User: The target is a bacterial Mn/Fe superoxide dismutase: MTYCDKSNQTSYPFVLPNLPYEKESFKPHFTAETFEYHHGKHHNAYVQNLNNLLKDKEELQKKNLEEIIDWSSQNQNIAIFNNAAQVWNHTFFWHSIKPNGGGKPSGKILKQINEDFGSFEEFCEQFKAEATGQFGSGWAWLVYHNNRLQIVKTANAGTPIANGMQPLLACDVWEHAYYIDYRNKRPDYVDIFIKHMINWEFVENNLTK

The starting design is a 64-residue minibinder: DLKILVFRAFDNANPSIQQARHEARAEGERLGGDHPEAKRVVAELKRLWLAARQSFFRAMELVD

Modelled complex:
Amino acid sequence: MTYCDKSNQTSYPFVLPNLPYEKESFKPHFTAETFEYHHGKHHNAYVQNLNNLLKDKEELQKKNLEEIIDWSSQNQNIAIFNNAAQVWNHTFFWHSIKPNGGGKPSGKILKQINEDFGSFEEFCEQFKAEATGQFGSGWAWLVYHNNRLQIVKTANAGTPIANGMQPLLACDVWEHAYYIDYRNKRPDYVDIFIKHMINWEFVENNLTK
Amino acid sequence: DLKILVFRAFDNANPSIQQARHEARAEGERLGGDHPEAKRVVAELKRLWLAARQSFFRAMELVD
């Protein structure tokens, strides 16, 4: 089963994917410097670390990235899991956002939000509470699981796909995601994510695929 | 690049402290739930995390 084709690289060696937009495209909400570090340094380091961990592991080299995440979760290989999951999570995050995104969606995702949360405004309140309330570094997610939308948070490198949950949207709340432009103000970053960044087309495609 | 070294230092410390807190909490539950020593360890690891975060902020101000 494939959770996201864009995030599921086929085999070793894994690569740093290109950003789907220019680094400058999120002004005035983010500077290019955030992307220079977040993508060019942090995401890149996870890719380099993962390839180094896999270089002598021929059976794992044949697996796609989602299979490596599942294998490392089942076998409690924390180093491989953390790097493989973060490679996957960050690619998913780059597609979860877009320039001039955010706001209220339309289509099937809005209908499902209304059914499962009561309203878009209630979804926004709950998503902000979960993303802000993630103790320490981690992620907040919108997932489709058990025939409904749910908001989940994961610590560190955690990812819903290790638990069989279909992710629709990722919000990175590691300090490296927002510190350059928002300092310690995670709630302000999450407000901007919701209002100006969410790529609702990507979310809709993940829901209906 | 000093900025990335500061980020990586906190990115490494943060998950380790969070994992230790999780393990300490789980151990306290295994030992009977309301285990005072485990609760104190969890609280001290929270203090350690807060101190690490403050050091990260100060270091970032120096390299920013």

Where do they meet?

Advisor: The binder's first helix runs from target E33 and Y37, past H42 and H176, to loops carrying F135, S137 and N156. Its second helix meets target F135, E175 and Y179. All structures and outcomes here come from comparing computed models of the interface, not from measurements.

User: With the start as the baseline, what does K3→I + D64→F do?

Advisor: Binder K3 forms a salt bridge with target E33 and lies against Y37, while binder D64 pairs with target R183 but sits near like-charged E33. The mutant ranks worse. It has no reliable placement, possibly because both salt bridges are removed.

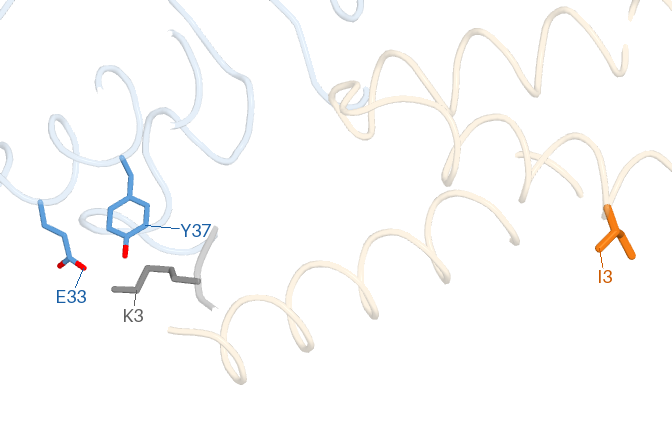
K3→I is overlaid on the baseline pose near target E33 and Y37, with the old side chain gray, the new one orange and target residues blue. The close-ups each come from a single predicted structure, whose polar contacts are dashed; only those that persist from model to model count as bonds in the text.

User: And N14→D + D64→P?

Advisor: Binder N14 hydrogen-bonds to target S137, and D64 pairs with target R183. These substitutions are predicted to be harmful. The pose becomes uncertain; proline cannot keep the salt bridge, and aspartate may be repelled by target E175.

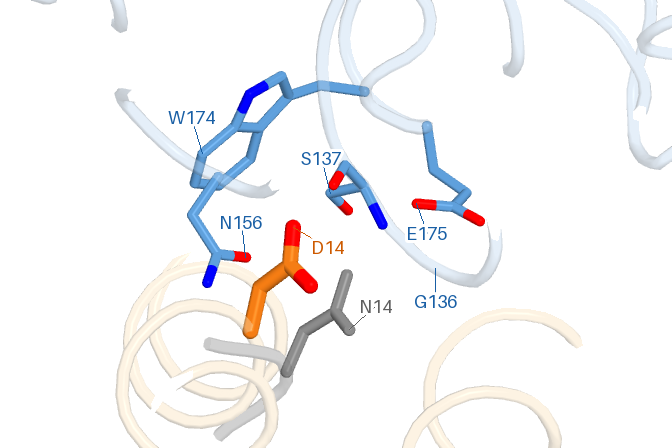
N14→D is overlaid on the baseline pose near target S137, W174 and E175.

User: What about F7→V + Q18→S?

Advisor: Binder F7 nestles among target Y37, H42, H176, Y179 and I180, while Q18 touches target G136 and hydrogen-bonds to N156. This pair ranks worse, with no dependable pose. Both side chains shrink, probably leaving gaps.

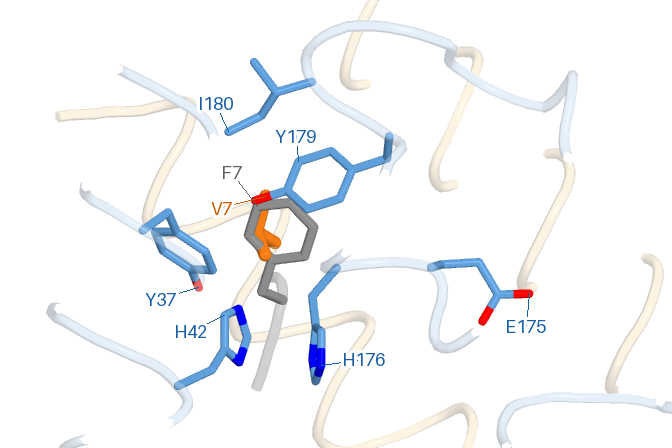
F7→V is shown among target Y37, H42, H176, Y179 and I180.

User: How does D11→F + F56→Y fare?

Advisor: Binder D11 hydrogen-bonds to target H42 and H176 and touches W174; F56 rests on target E175 and Y179. The change is predicted to be harmful, and the placement is unresolved. Phenylalanine cannot make those hydrogen bonds, a plausible cause, though the new tyrosine may contribute.

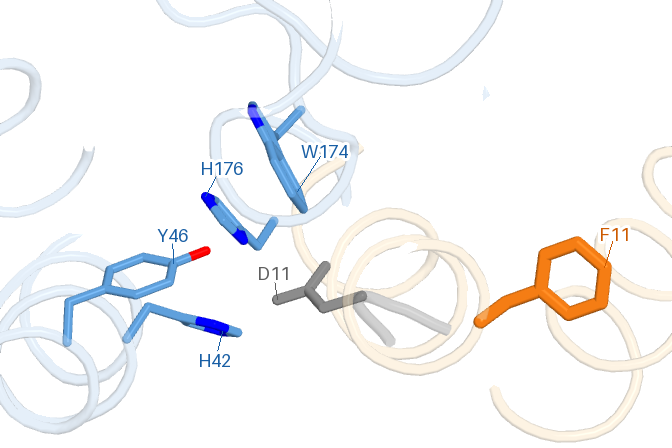
D11→F is overlaid on the baseline pose beside target H42, W174 and H176.

User: What happens with R53→K + D64→N?

Advisor: Binder R53 and D64 form salt bridges with target E175 and R183, respectively. The mutant ranks worse and settles into no clear pose. Lysine may lack arginine's reach, and asparagine gives up the charge facing R183.

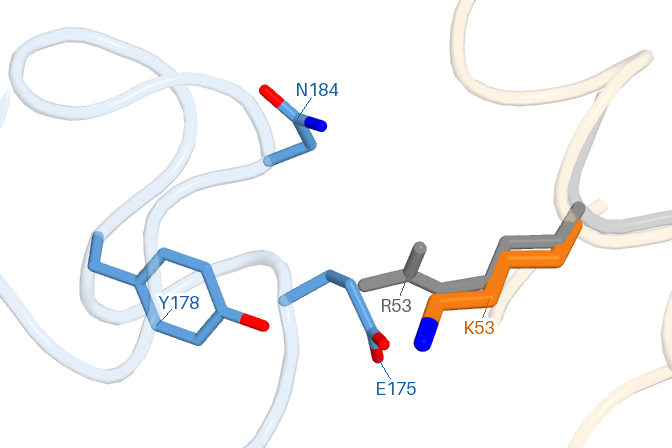
R53→K is overlaid on the baseline pose near target E175, Y178 and N184.

User: And Q18→L + M60→W?

Advisor: Binder Q18 hydrogen-bonds to target N156, and M60 leans on target Y179. Together the substitutions are predicted to be harmful. The new contacts are uncertain, but leucine has no polar tip and tryptophan may be too bulky.

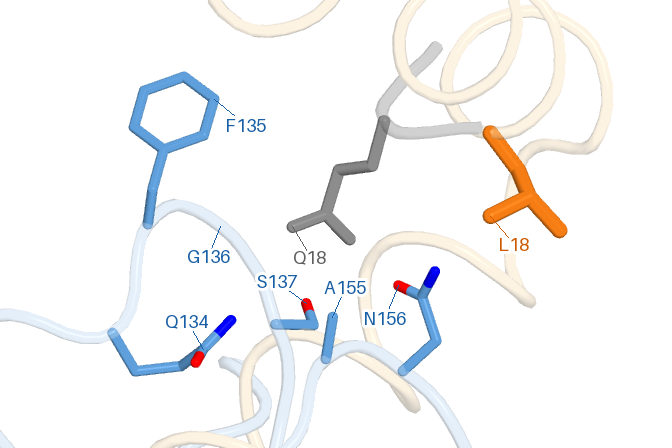
Q18→L is overlaid on the baseline pose beside target G136, S137 and N156.

User: What does N14→D + R21→M do?

Advisor: Binder N14 bonds to target S137, while R21 lies against target F135. This mutant ranks worse and cannot be placed reliably. Both mutants containing D14 fall behind, which casts suspicion on that charge, although neither isolates it.

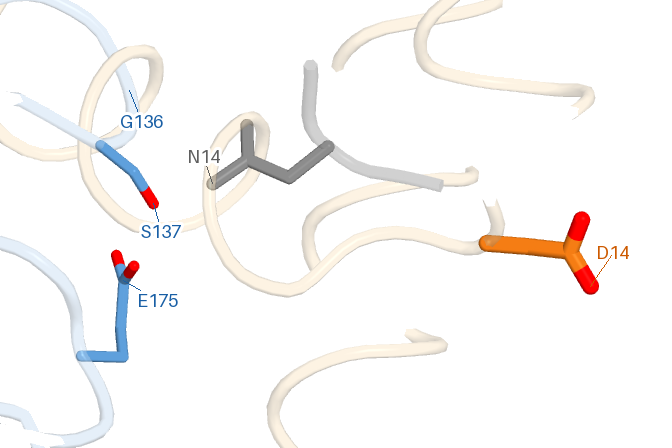
N14→D is overlaid on the baseline pose near target G136, S137 and E175.

User: How about D11→A + W49→F?

Advisor: Binder D11 bridges target H42 and H176, and W49 covers target F135 and G136. The pair is predicted to be harmful, leaving no trustworthy pose. Losing the bonds to the histidines may matter, as may the smaller ring at position 49.

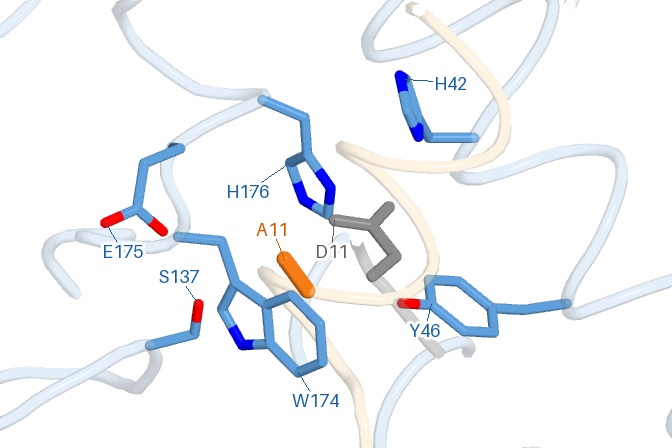
D11→A is overlaid on the baseline pose among target H42, W174 and H176.

User: And I4→Y + N14→S?

Advisor: Binder I4 sits against target Y37, K41 and H42, and N14 bonds to target S137. This mutant ranks better and becomes the baseline. Y4 keeps the same neighbours, S14 only grazes S137, and binder D1 gains a salt bridge with target K41. The aromatic ring may fill this patch more fully, though either substitution could be responsible.

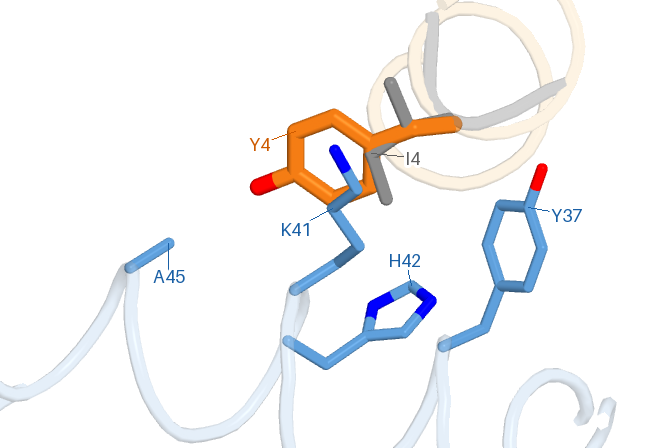
I4→Y is shown with target Y37, K41, H42 and A45.

User: What about P15→V + E61→L?

Advisor: Binder P15 touches target N156 and W174, whereas E61 has no consistent target contact. The combination is predicted to be helpful and is carried forward. V15 retains both contacts, and binder Q18 gains packing against N156. Binder F7 loses touch with target Y37, and D64 is no longer close to target E33. Replacing proline may steady the helix; the contacts reveal no role for L61.

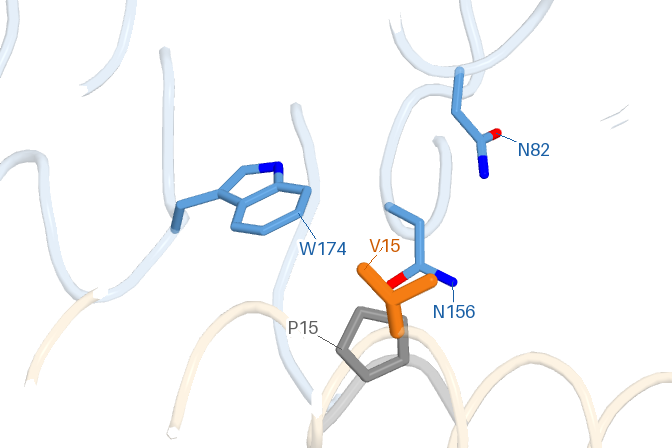
P15→V is shown beside target N82, N156 and W174.

User: How does V15→M + F56→N compare?

Advisor: In this baseline, V15 meets target N156 and W174, and F56 rests on target Y179. The mutant ranks far worse, with no credible placement. Stripping aromatic cover from Y179 is a possible reason, but methionine's effect cannot be separated.

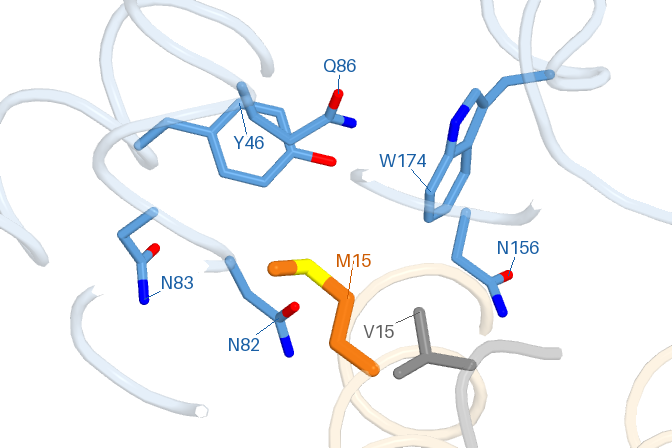
V15→M is shown near target Y46, N82, N156 and W174.

User: And K46→L + M60→V?

Advisor: Binder K46 lies along target F135, and M60 along target Y179. These substitutions are predicted to be very harmful. Both contacts survive, so they do not explain the drop. Short, branched valine may suit the helix or Y179 less well.

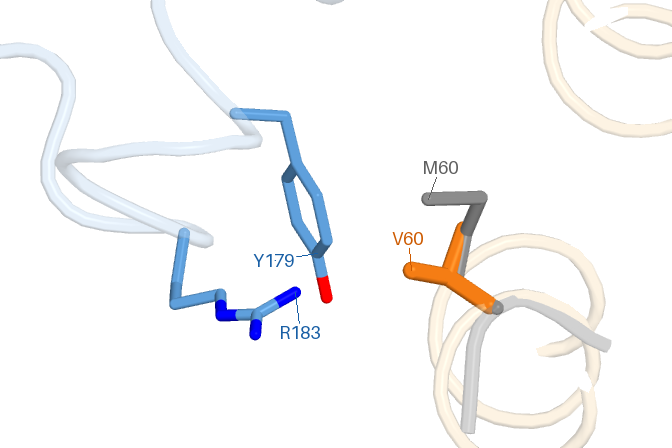
M60→V is shown with target Y179 and R183.

User: What happens with K3→R + F7→I?

Advisor: Binder K3 pairs with target E33 and touches Y37, while F7 contacts target H42, H176, Y179 and I180. The result ranks far worse. R3 keeps the salt bridge but leaves Y37 and approaches the target's positive R183. I7 reaches only the histidines. Repulsion and lost packing probably outweigh a new contact between binder D11 and target H176.

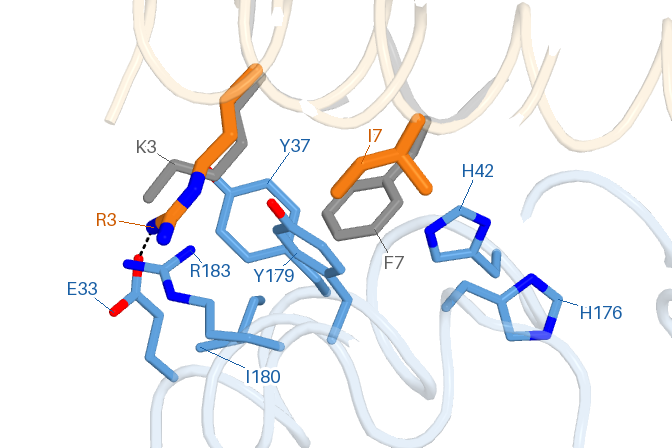
F7→I and K3→R are shown with target E33, H42, H176, Y179 and R183.

User: What about Y4→E + D11→H?

Advisor: Binder Y4 lies on target Y37, K41 and H42, and D11 bonds to target H42 and H176. This pair is predicted to be strongly harmful. No reliable pose emerges; glutamate may cover the patch poorly, and histidine may not reproduce aspartate's bonding geometry.

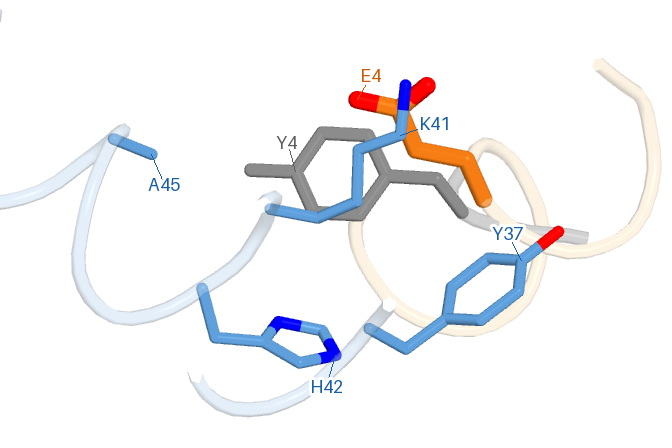
Y4→E is shown beside target Y37, K41, H42 and A45.

User: And V15→E + R21→I?

Advisor: Binder V15 touches target N156 and W174, and R21 lies against target F135. The mutant ranks better, making it the baseline. E15 gives up W174 but hydrogen-bonds to target N82 and adds a backbone hydrogen bond with N156. I21 stays on F135, while binder D11 and Q18 gain packing on target H176 and S137, respectively. Glutamate plausibly suits the polar asparagines and isoleucine the nonpolar ring, though their shares are unknown.

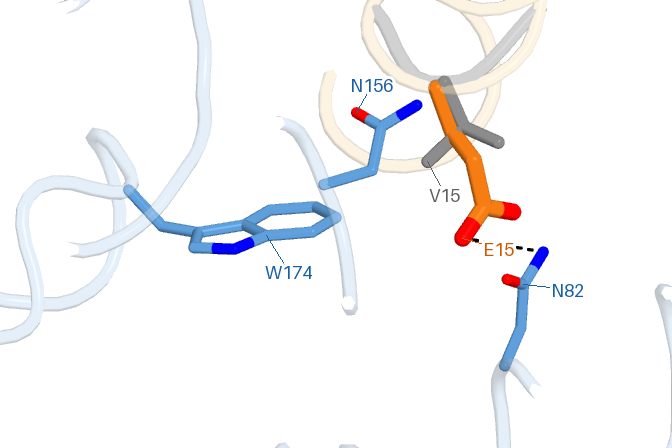
V15→E is shown with target N82, N156 and W174.

User: Which design ranks highest overall?

Advisor: The one carrying I4→Y + N14→S + P15→E + R21→I + E61→L ranks far better than the start and has a confidently predicted interface. Its sequence is: DLKYLVFRAFDNASESIQQAIHEARAEGERLGGDHPEAKRVVAELKRLWLAARQSFFRAMLLVD

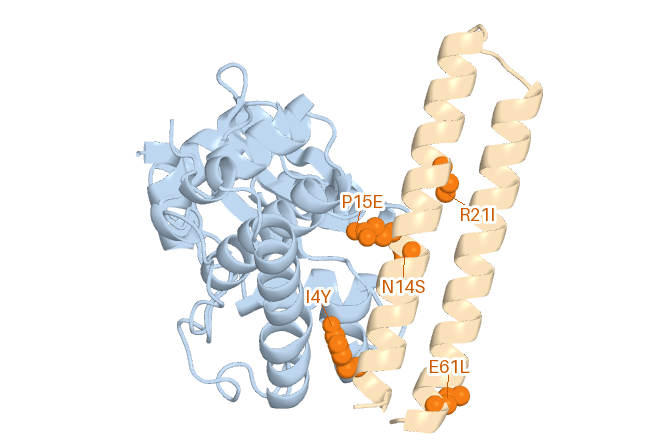
The whole complex shows the target in pale blue and the binder in pale orange, with side chains that differ from the start as orange spheres.

User: What does this target want from a binder?

Advisor: Every mutant pairs two substitutions, so individual preferences are inferred. On the binder's first helix, the predictions favor aromatics at 4 and 7 around target Y37 and H42, and aspartate at 11 between target H42 and H176. They favor polar S14, E15 and Q18, which in this design hydrogen-bond to target S137, to N82 and N156, and to the backbone of F135 and S137, respectively.

Elsewhere, they favor covering target F135 with binder I21, K46 and W49, and target Y179 with binder F56, F57 and M60. Binder D1, K3, R53 and D64 supply charges complementary to target K41, E33, E175 and R183.

The predictions argue against shrinking binder F7, F56 or M60, replacing D11, placing aspartate at 14, or altering the residues that form salt bridges, even with a side chain of the same charge.